# A nanobody against single-stranded DNA-binding protein

The surface that this nanobody covered on single-stranded DNA-binding protein was made of beta strands and the loops between them. Exposed hydrophobic side chains lay there among threonines and charged residues of both signs. The structures and binding effects described here may be reasonable, but all were computed and none was measured.

The target sequence was: MNLNKVFLIGRVASDIEMLTTQTGRKVCKISLATNRYWKGQDGSKREEATFHSVVLWERLADVVNSYSSKGSVLLIEGRIQNRSYEDKEGRKRYISEVIAENVQLGPRASSQVPGKKTEEREEELPVIDEDEIDIKDIPF

The starting nanobody was: QVQLQESGGGLVQAGGSLRLSCAASGSIGDIDFMGWYRQAPGKQREFVAISDLFKPDYAGSVKGRFTISRDNAKNTVYLQMNSLEPEDTAVYYCNVKIPGREYWGQGTQVTVSA

Co-folded model of the target and the binder:
Amino acid sequence: MNLNKVFLIGRVASDIEMLTTQTGRKVCKISLATNRYWKGQDGSKREEATFHSVVLWERLADVVNSYSSKGSVLLIEGRIQNRSYEDKEGRKRYISEVIAENVQLGPRASSQVPGKKTEEREEELPVIDEDEIDIKDIPF
Amino acid sequence: QVQLQESGGGLVQAGGSLRLSCAASGSIGDIDFMGWYRQAPGKQREFVAISDLFKPDYAGSVKGRFTISRDNAKNTVYLQMNSLEPEDTAVYYCNVKIPGREYWGQGTQVTVSA
């Protein structure tokens, strides 16, 4: 019995790198930024940005490359893949990536035009407690 | 069976440049990492540079002087070595990684004279 699932909603924080592998498969890689907000012990408002390396294959790569750009909101459903190699002293260096299994484009406040955004208002990201995220049931 | 063919080594004066190449052949799927390690006389093999499909990484001692690149269509990795120093003298080994498997070249000698 195994489970390896990750869900992310965030903004594209990088250019989209699109490549074709030796076997002819399409792949792209993005940096996806998520924010965490909380109140410190001293009462101050705290925030932390986390940048996730997301790898998208085939049709998912096409969708993201065609319909998103830096700043776009994406929902990513995927899995964690950790890769490693060894340095001079035999210590492993690790790369942690999210391999996308499904992608949804972010919501829009007005009419949809691929690759175009309507600037009717600026919207601040909501404050999200980790506990609220933890109450969501995840199907297996 | 996977085979790695290295080329481009040789003798060069300090401050000079060399370009190594390594072509992977045989029945191999998409390659996760391609890279270069080196072994100087009397020392352990050490990491030089590595690249997945998207981004390189370098040992601190070669960063800014060496550039790794991949030609994914040809299963070939290159190491451009500039501003060579005598301390760069070593046998340079090509390394290729796929999930669960790792392959090494036979090595190519690089000698940097003072």

Residues are numbered sequentially along each chain, not by an antibody scheme. At the start, the binder's first antigen-binding loop, CDR1, reached the target's T21 to R25 on one side and R83, Y85 and I95 on the other. CDR2 extended from around the target's L19 across to Y85, where CDR3 joined it, and framework residues lay along the target's Y85 to K88. Each candidate was made from the best design up to that point, called the parent, and compared with it.

1. The mutation D57Y, in CDR2, ranked better. The aspartate had rested against the target's Y85, hydrogen-bonded to it and formed a salt bridge with R93. Tyrosine gave up those polar links but lay against both Y85 and I95, which suggested that covering this hydrophobic patch was worth more than the charge pair. This candidate became the parent.

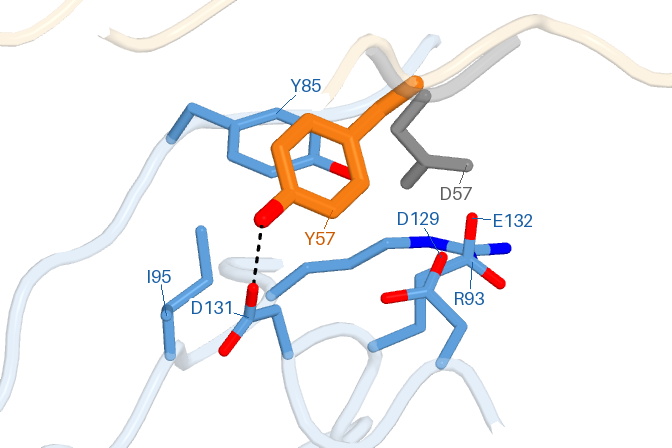
D57Y is shown near target Y85, R93 and I95, with the old side chain in gray, the new one in orange and target residues in blue. Only one of the repeated predictions is pictured each time, with dashes for its possible hydrogen bonds; only those that persist from model to model count as bonds in the text.

2. With D30E, in CDR1, computed binding went down sharply. The aspartate had hydrogen-bonded to the target's T21 and T23, including the T23 backbone, and paired with R25. Glutamate still bonded to both threonines, but the backbone bond and salt bridge disappeared and the pose shifted. Since the charge was unchanged, the extra methylene probably put the carboxylate out of register with the loop.

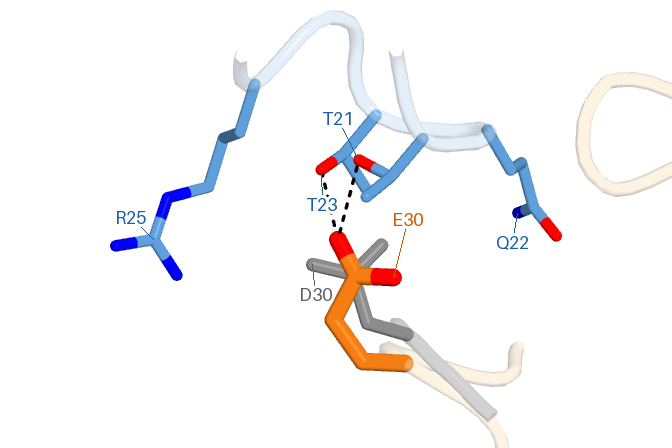
D30E is shown beside target T21, Q22, T23 and R25.

3. Combining F54Y in CDR2 with K97F in CDR3 gave a far poorer predicted binder. In the parent, F54 had nestled among the target's E17, L19, V27, C28 and K29, while K97 leaned on Y85. The candidate could not be placed reliably on the target, so its contacts were unknown, and this comparison could not divide the blame between the mutations.

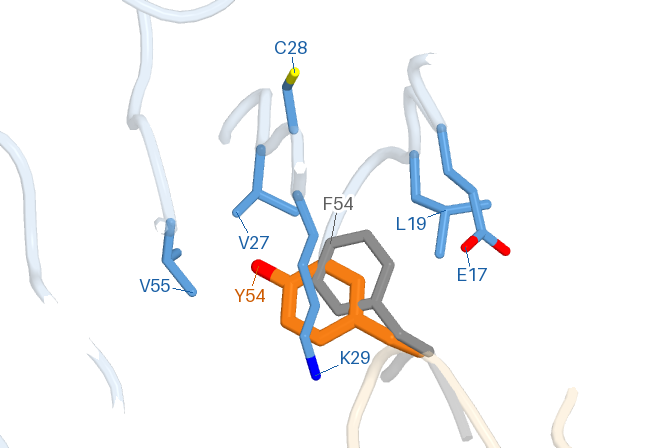
F54Y is shown near target E17, L19, V27, C28 and K29, with the candidate laid onto the parent's pose.

4. F54L was predicted to weaken binding greatly, and left no trustworthy model of the complex. Leucine is hydrophobic too, but it is smaller than phenylalanine and has no flat face. The target's patch around L19 and V27 apparently needed the size and shape of the ring as well as its nonpolar character.

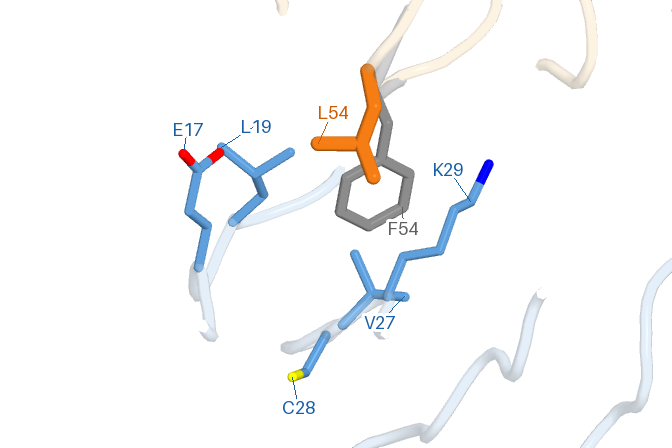
F54L is shown with target E17, L19, V27, C28 and K29.

5. K55D, a charge reversal in CDR2, ranked worse. The lysine had held no lasting contact with the target, whereas the aspartate formed a salt bridge with R83, but with the nanobody in a different pose. The new charge pair may not have made up for what that rearrangement disturbed, and the parent was retained.

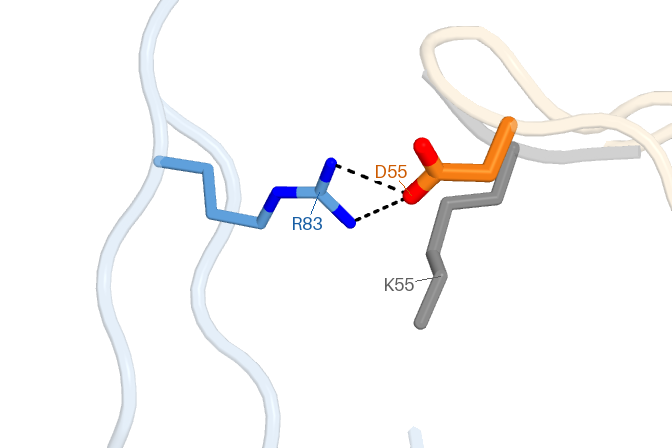
K55D is shown near target R83, with the parent laid onto the candidate's pose.

6. In CDR1, I31S was predicted to be very damaging. The isoleucine had only grazed the target's Q22, yet with serine no dependable binding arrangement emerged. So light a contact did not explain the loss. One possibility was that the bulky, branched side chain helped to hold CDR1 in shape.

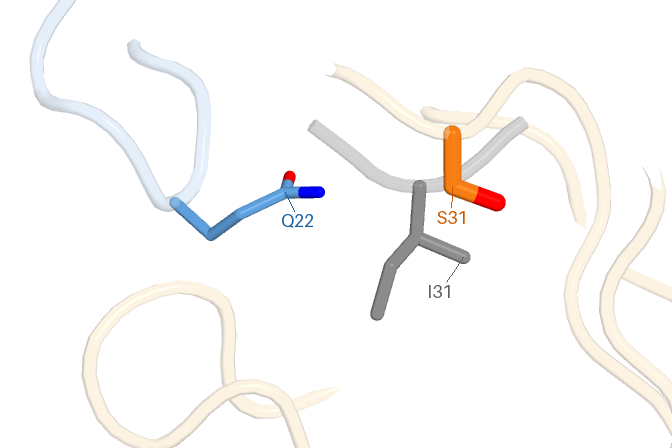
I31S is shown next to target Q22.

7. The CDR1 pair D30Q and D32E ranked far worse, and its position on the target was uncertain. Glutamine removed the charge with which the binder's D30 had met R25 and lengthened a side chain fitted to the target's T21 and T23. The binder's D32 had merely brushed R83. Position 30 was the likelier culprit, given candidate 2, although the two effects were not separated.

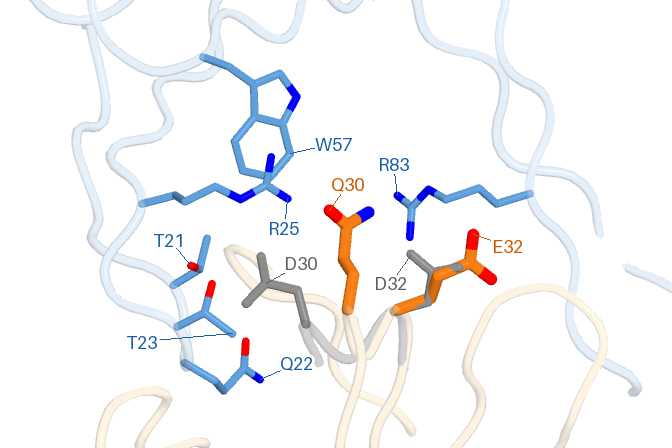
D30Q and D32E are shown near target T21, T23, R25 and R83, with the candidate laid onto the parent's pose.

8. I31H made a much poorer predicted binder. Where isoleucine had made glancing contact with the target's Q22, histidine yielded no reliable complex to inspect. A small polar residue and a larger ring had now both fared badly here, consistent with a structural role for isoleucine that bulk alone could not fill.

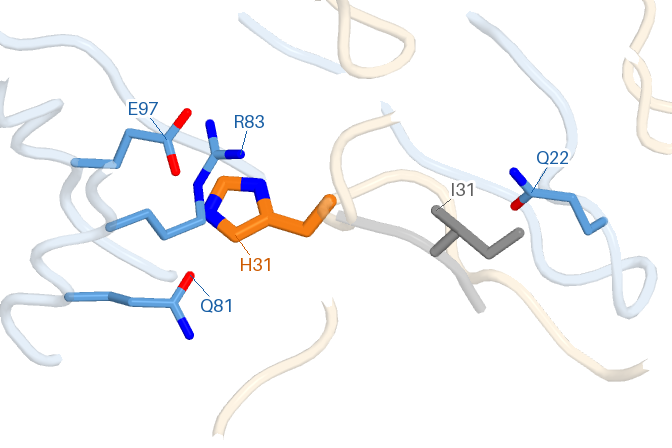
I31H is shown near target Q22, Q81, R83 and E97, with the candidate laid onto the parent's pose.

9. When F54Y was made alone, computed binding went down steeply. Tyrosine kept the phenylalanine's contacts with the target's L19 and K29 but lost those with E17, V27 and C28. The added hydroxyl probably kept the ring from seating fully, through crowding or the cost of burying a polar group. This mutation could by itself have accounted for the result of candidate 3.

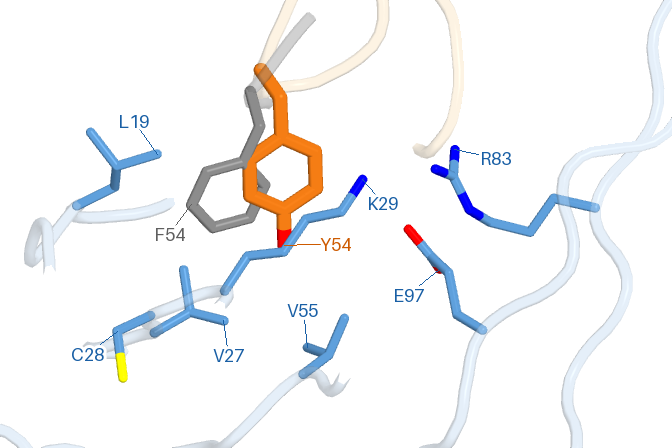
F54Y is shown with target L19, V27, C28 and K29.

10. A59D, at the end of CDR2, was predicted to strengthen binding. Alanine had found no consistent partner, while aspartate reached the target's K88 and formed a salt bridge. The binder's E46 also settled against that lysine, although the like charge of the binder's R38 came near it. An acid facing a basic loop residue seemed to be a net gain, and the mutation was carried forward with D57Y.

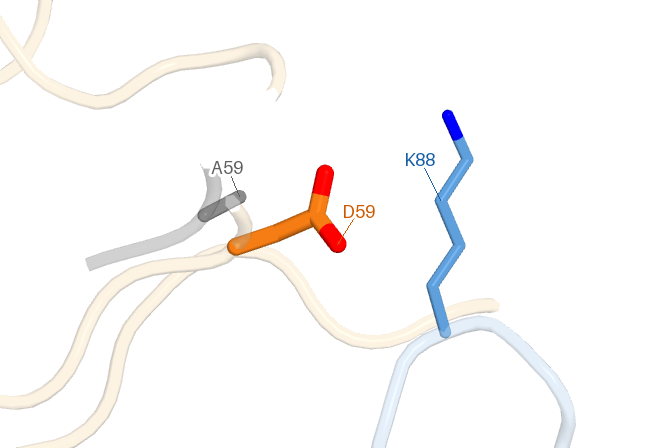
A59D is shown beside target K88.

11. F33L, in CDR1, produced a better predicted binder. Phenylalanine had pressed against the target's R83, Y85 and I95, whereas leucine only skimmed R83, S84 and I95. Elsewhere, the binder's D30, D32 and L53 gained contacts with the target's P139, F140 and W57, respectively, while D52 eased away from R83 and K97 from Y85. The smaller side chain may have let its neighbours settle more favorably. This candidate became the parent.

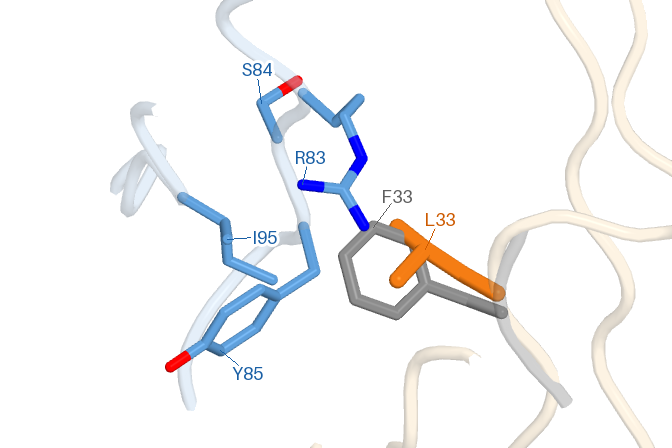
F33L is shown with target R83, S84, Y85 and I95.

12. Y57P ranked far worse. The tyrosine's contacts with the target's Y85 and I95 vanished, and proline made no stable ones in their place. A new salt bridge from the binder's D52 to K29 and closer contact by its L33 did not compensate. Besides uncovering the patch, proline may have distorted the CDR2 backbone.

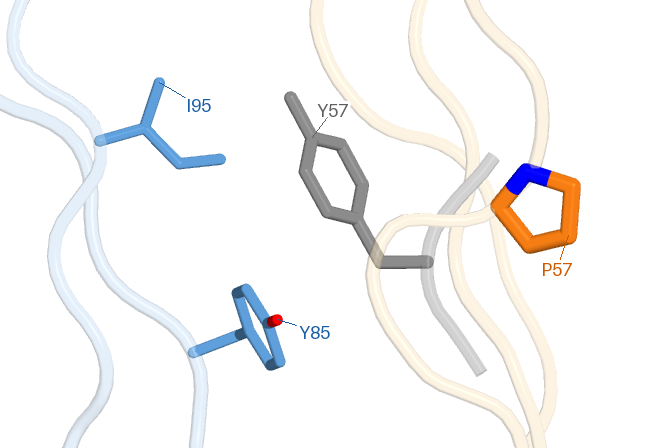
Y57P is shown near target Y85 and I95.

13. Together, D32L and L33W were predicted to be highly damaging. Leucine at 32 lost the aspartate's salt bridge with the target's R83 and its contact with F140. Tryptophan at 33 spread over R83, S84, Y85 and I95, but the binder's Y37 and N72 lost hydrogen bonds to the target backbone at E86 and Q22. Either the missing charge or the added bulk could have been responsible.

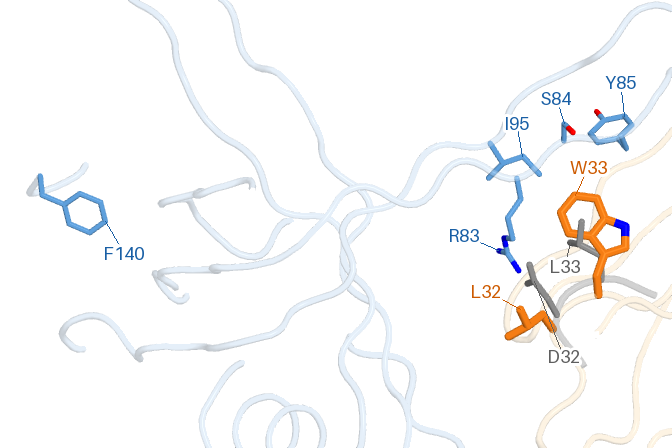
D32L and L33W are shown with target R83, S84, Y85, I95 and F140.

14. The reversion D59A sent computed binding far down. In this parent the aspartate lay against the target's K88, and alanine no longer held that contact. The hydrogen bond from the binder's Y37 to the E86 backbone also went, suggesting that D59 helped to keep this stretch of the target against the framework.

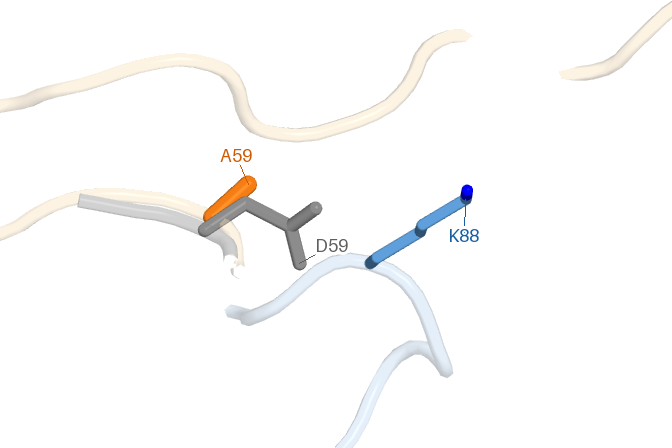
D59A is shown beside target K88.

15. With F54Q, the nanobody ranked far worse and could not be positioned with any certainty. A flexible polar amide was presumably a poor substitute for the ring that had covered the target's L19, V27 and their neighbours. Aliphatic, hydroxylated aromatic and amide replacements had now all fallen well short of phenylalanine.

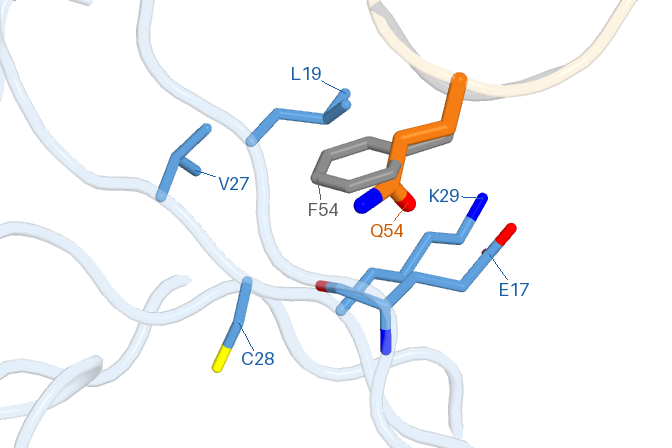
F54Q is shown near target E17, L19, V27, C28 and K29, with the candidate laid onto the parent's pose.

16. D59Q was predicted to weaken binding severely. Glutamine still lay against the target's K88, as aspartate had, but the binder's Y37 again lost its bond to the E86 backbone. Touching the lysine was evidently insufficient. The negative charge or shorter reach of aspartate probably mattered, even though it formed no clear salt bridge in this parent.

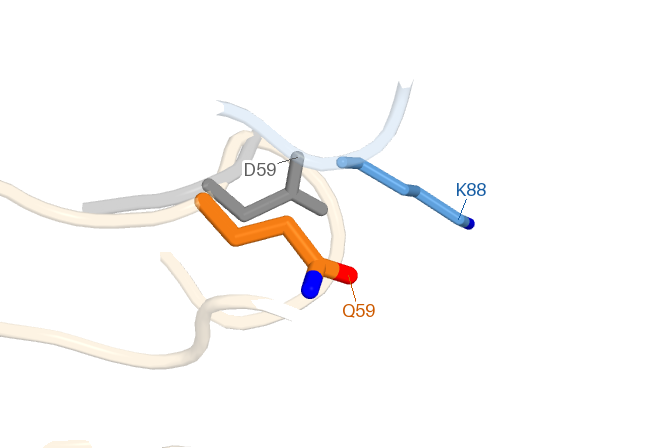
D59Q is shown next to target K88.

17. G29P, in CDR1, was a poorer predicted binder. Glycine's faint contacts with the target's Q22 and T23 were lost, as was the contact between the binder's D30 and the target's P139. Glycine allows backbone angles that proline cannot adopt, so the cost may have come from reshaping the loop.

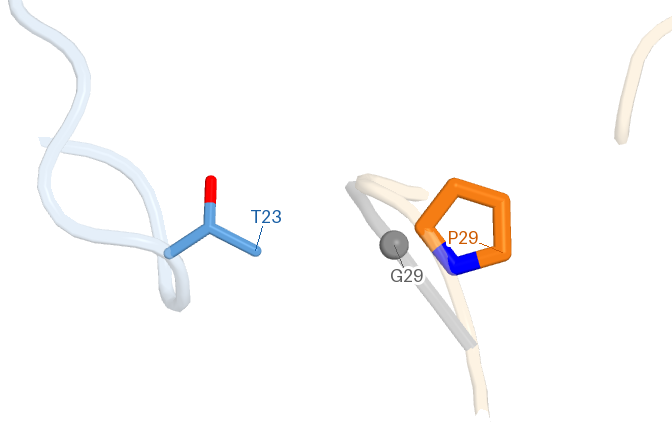
G29P is shown near target T23.

18. K55D in CDR2 together with K97P in CDR3 was predicted to be advantageous. The binder's K55 had just reached the target's K29, and aspartate turned that meeting of like charges into a salt bridge, despite lying near the target's E17. The binder's D52 also paired with K29. At 97, proline kept a light touch on the target's S84 and lost the one on Y85. K55D alone had ranked worse in an earlier parent, and K97P was never tried alone, so neither could take the credit. Both were kept.

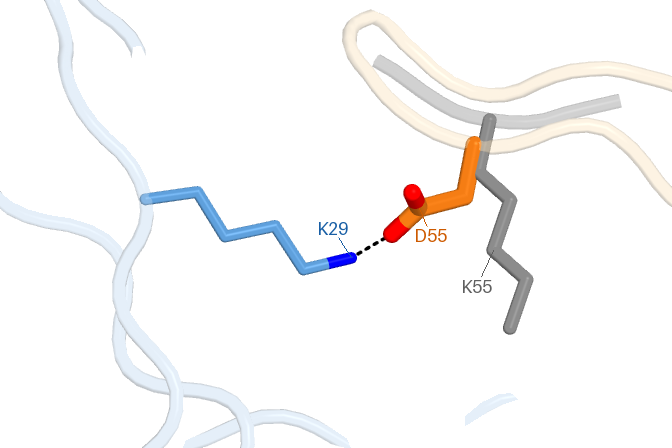
K55D is shown beside target K29.

Candidate 18 was the best design overall. It carried F33L, K55D, D57Y, A59D and K97P, ranked far better than the starting nanobody, and had a confidently predicted interface.

Its sequence was: QVQLQESGGGLVQAGGSLRLSCAASGSIGDIDLMGWYRQAPGKQREFVAISDLFDPYYDGSVKGRFTISRDNAKNTVYLQMNSLEPEDTAVYYCNVPIPGREYWGQGTQVTVSA

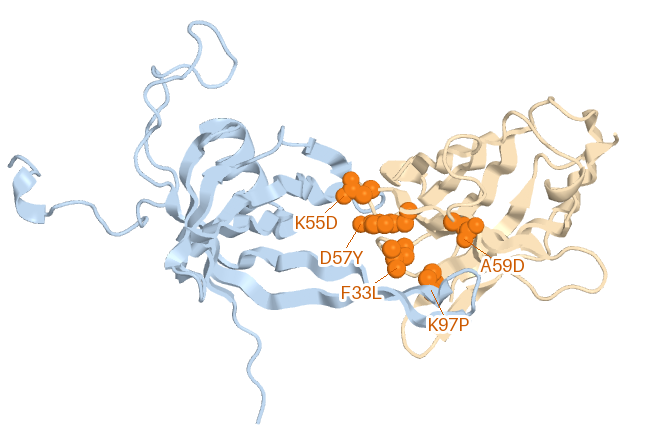
The whole final complex is shown with the target in pale blue, the binder in pale orange and the side chains that differ from the start as orange spheres.

Against this target, the predictions favored closely fitted hydrophobic side chains flanked by short acidic ones. In the binder's CDR2, that meant phenylalanine at 54 for the patch around the target's L19 and V27, and tyrosine at 57 beside I95. They favored aspartate at 30, to hydrogen-bond with the target's T21 and T23, and at 59, to face K88. The binder's D32, D52 and D55 complemented the target's R83 and K29 in the final model, although their individual benefits were not established, nor was that of P97. The framework's Y37, E46 and F47 lined the target's Y85 to K88 but were never varied.

The predictions also favored keeping isoleucine at binder position 31 and using leucine over phenylalanine at 33, even though neither made extensive contact. They argued against lengthening D30, neutralizing D59, replacing F54 even with a close relative, and placing proline at 29 or 57. An added salt bridge or a broader contact was no guarantee of better computed binding when the pose changed or hydrogen bonds to the target's backbone were lost.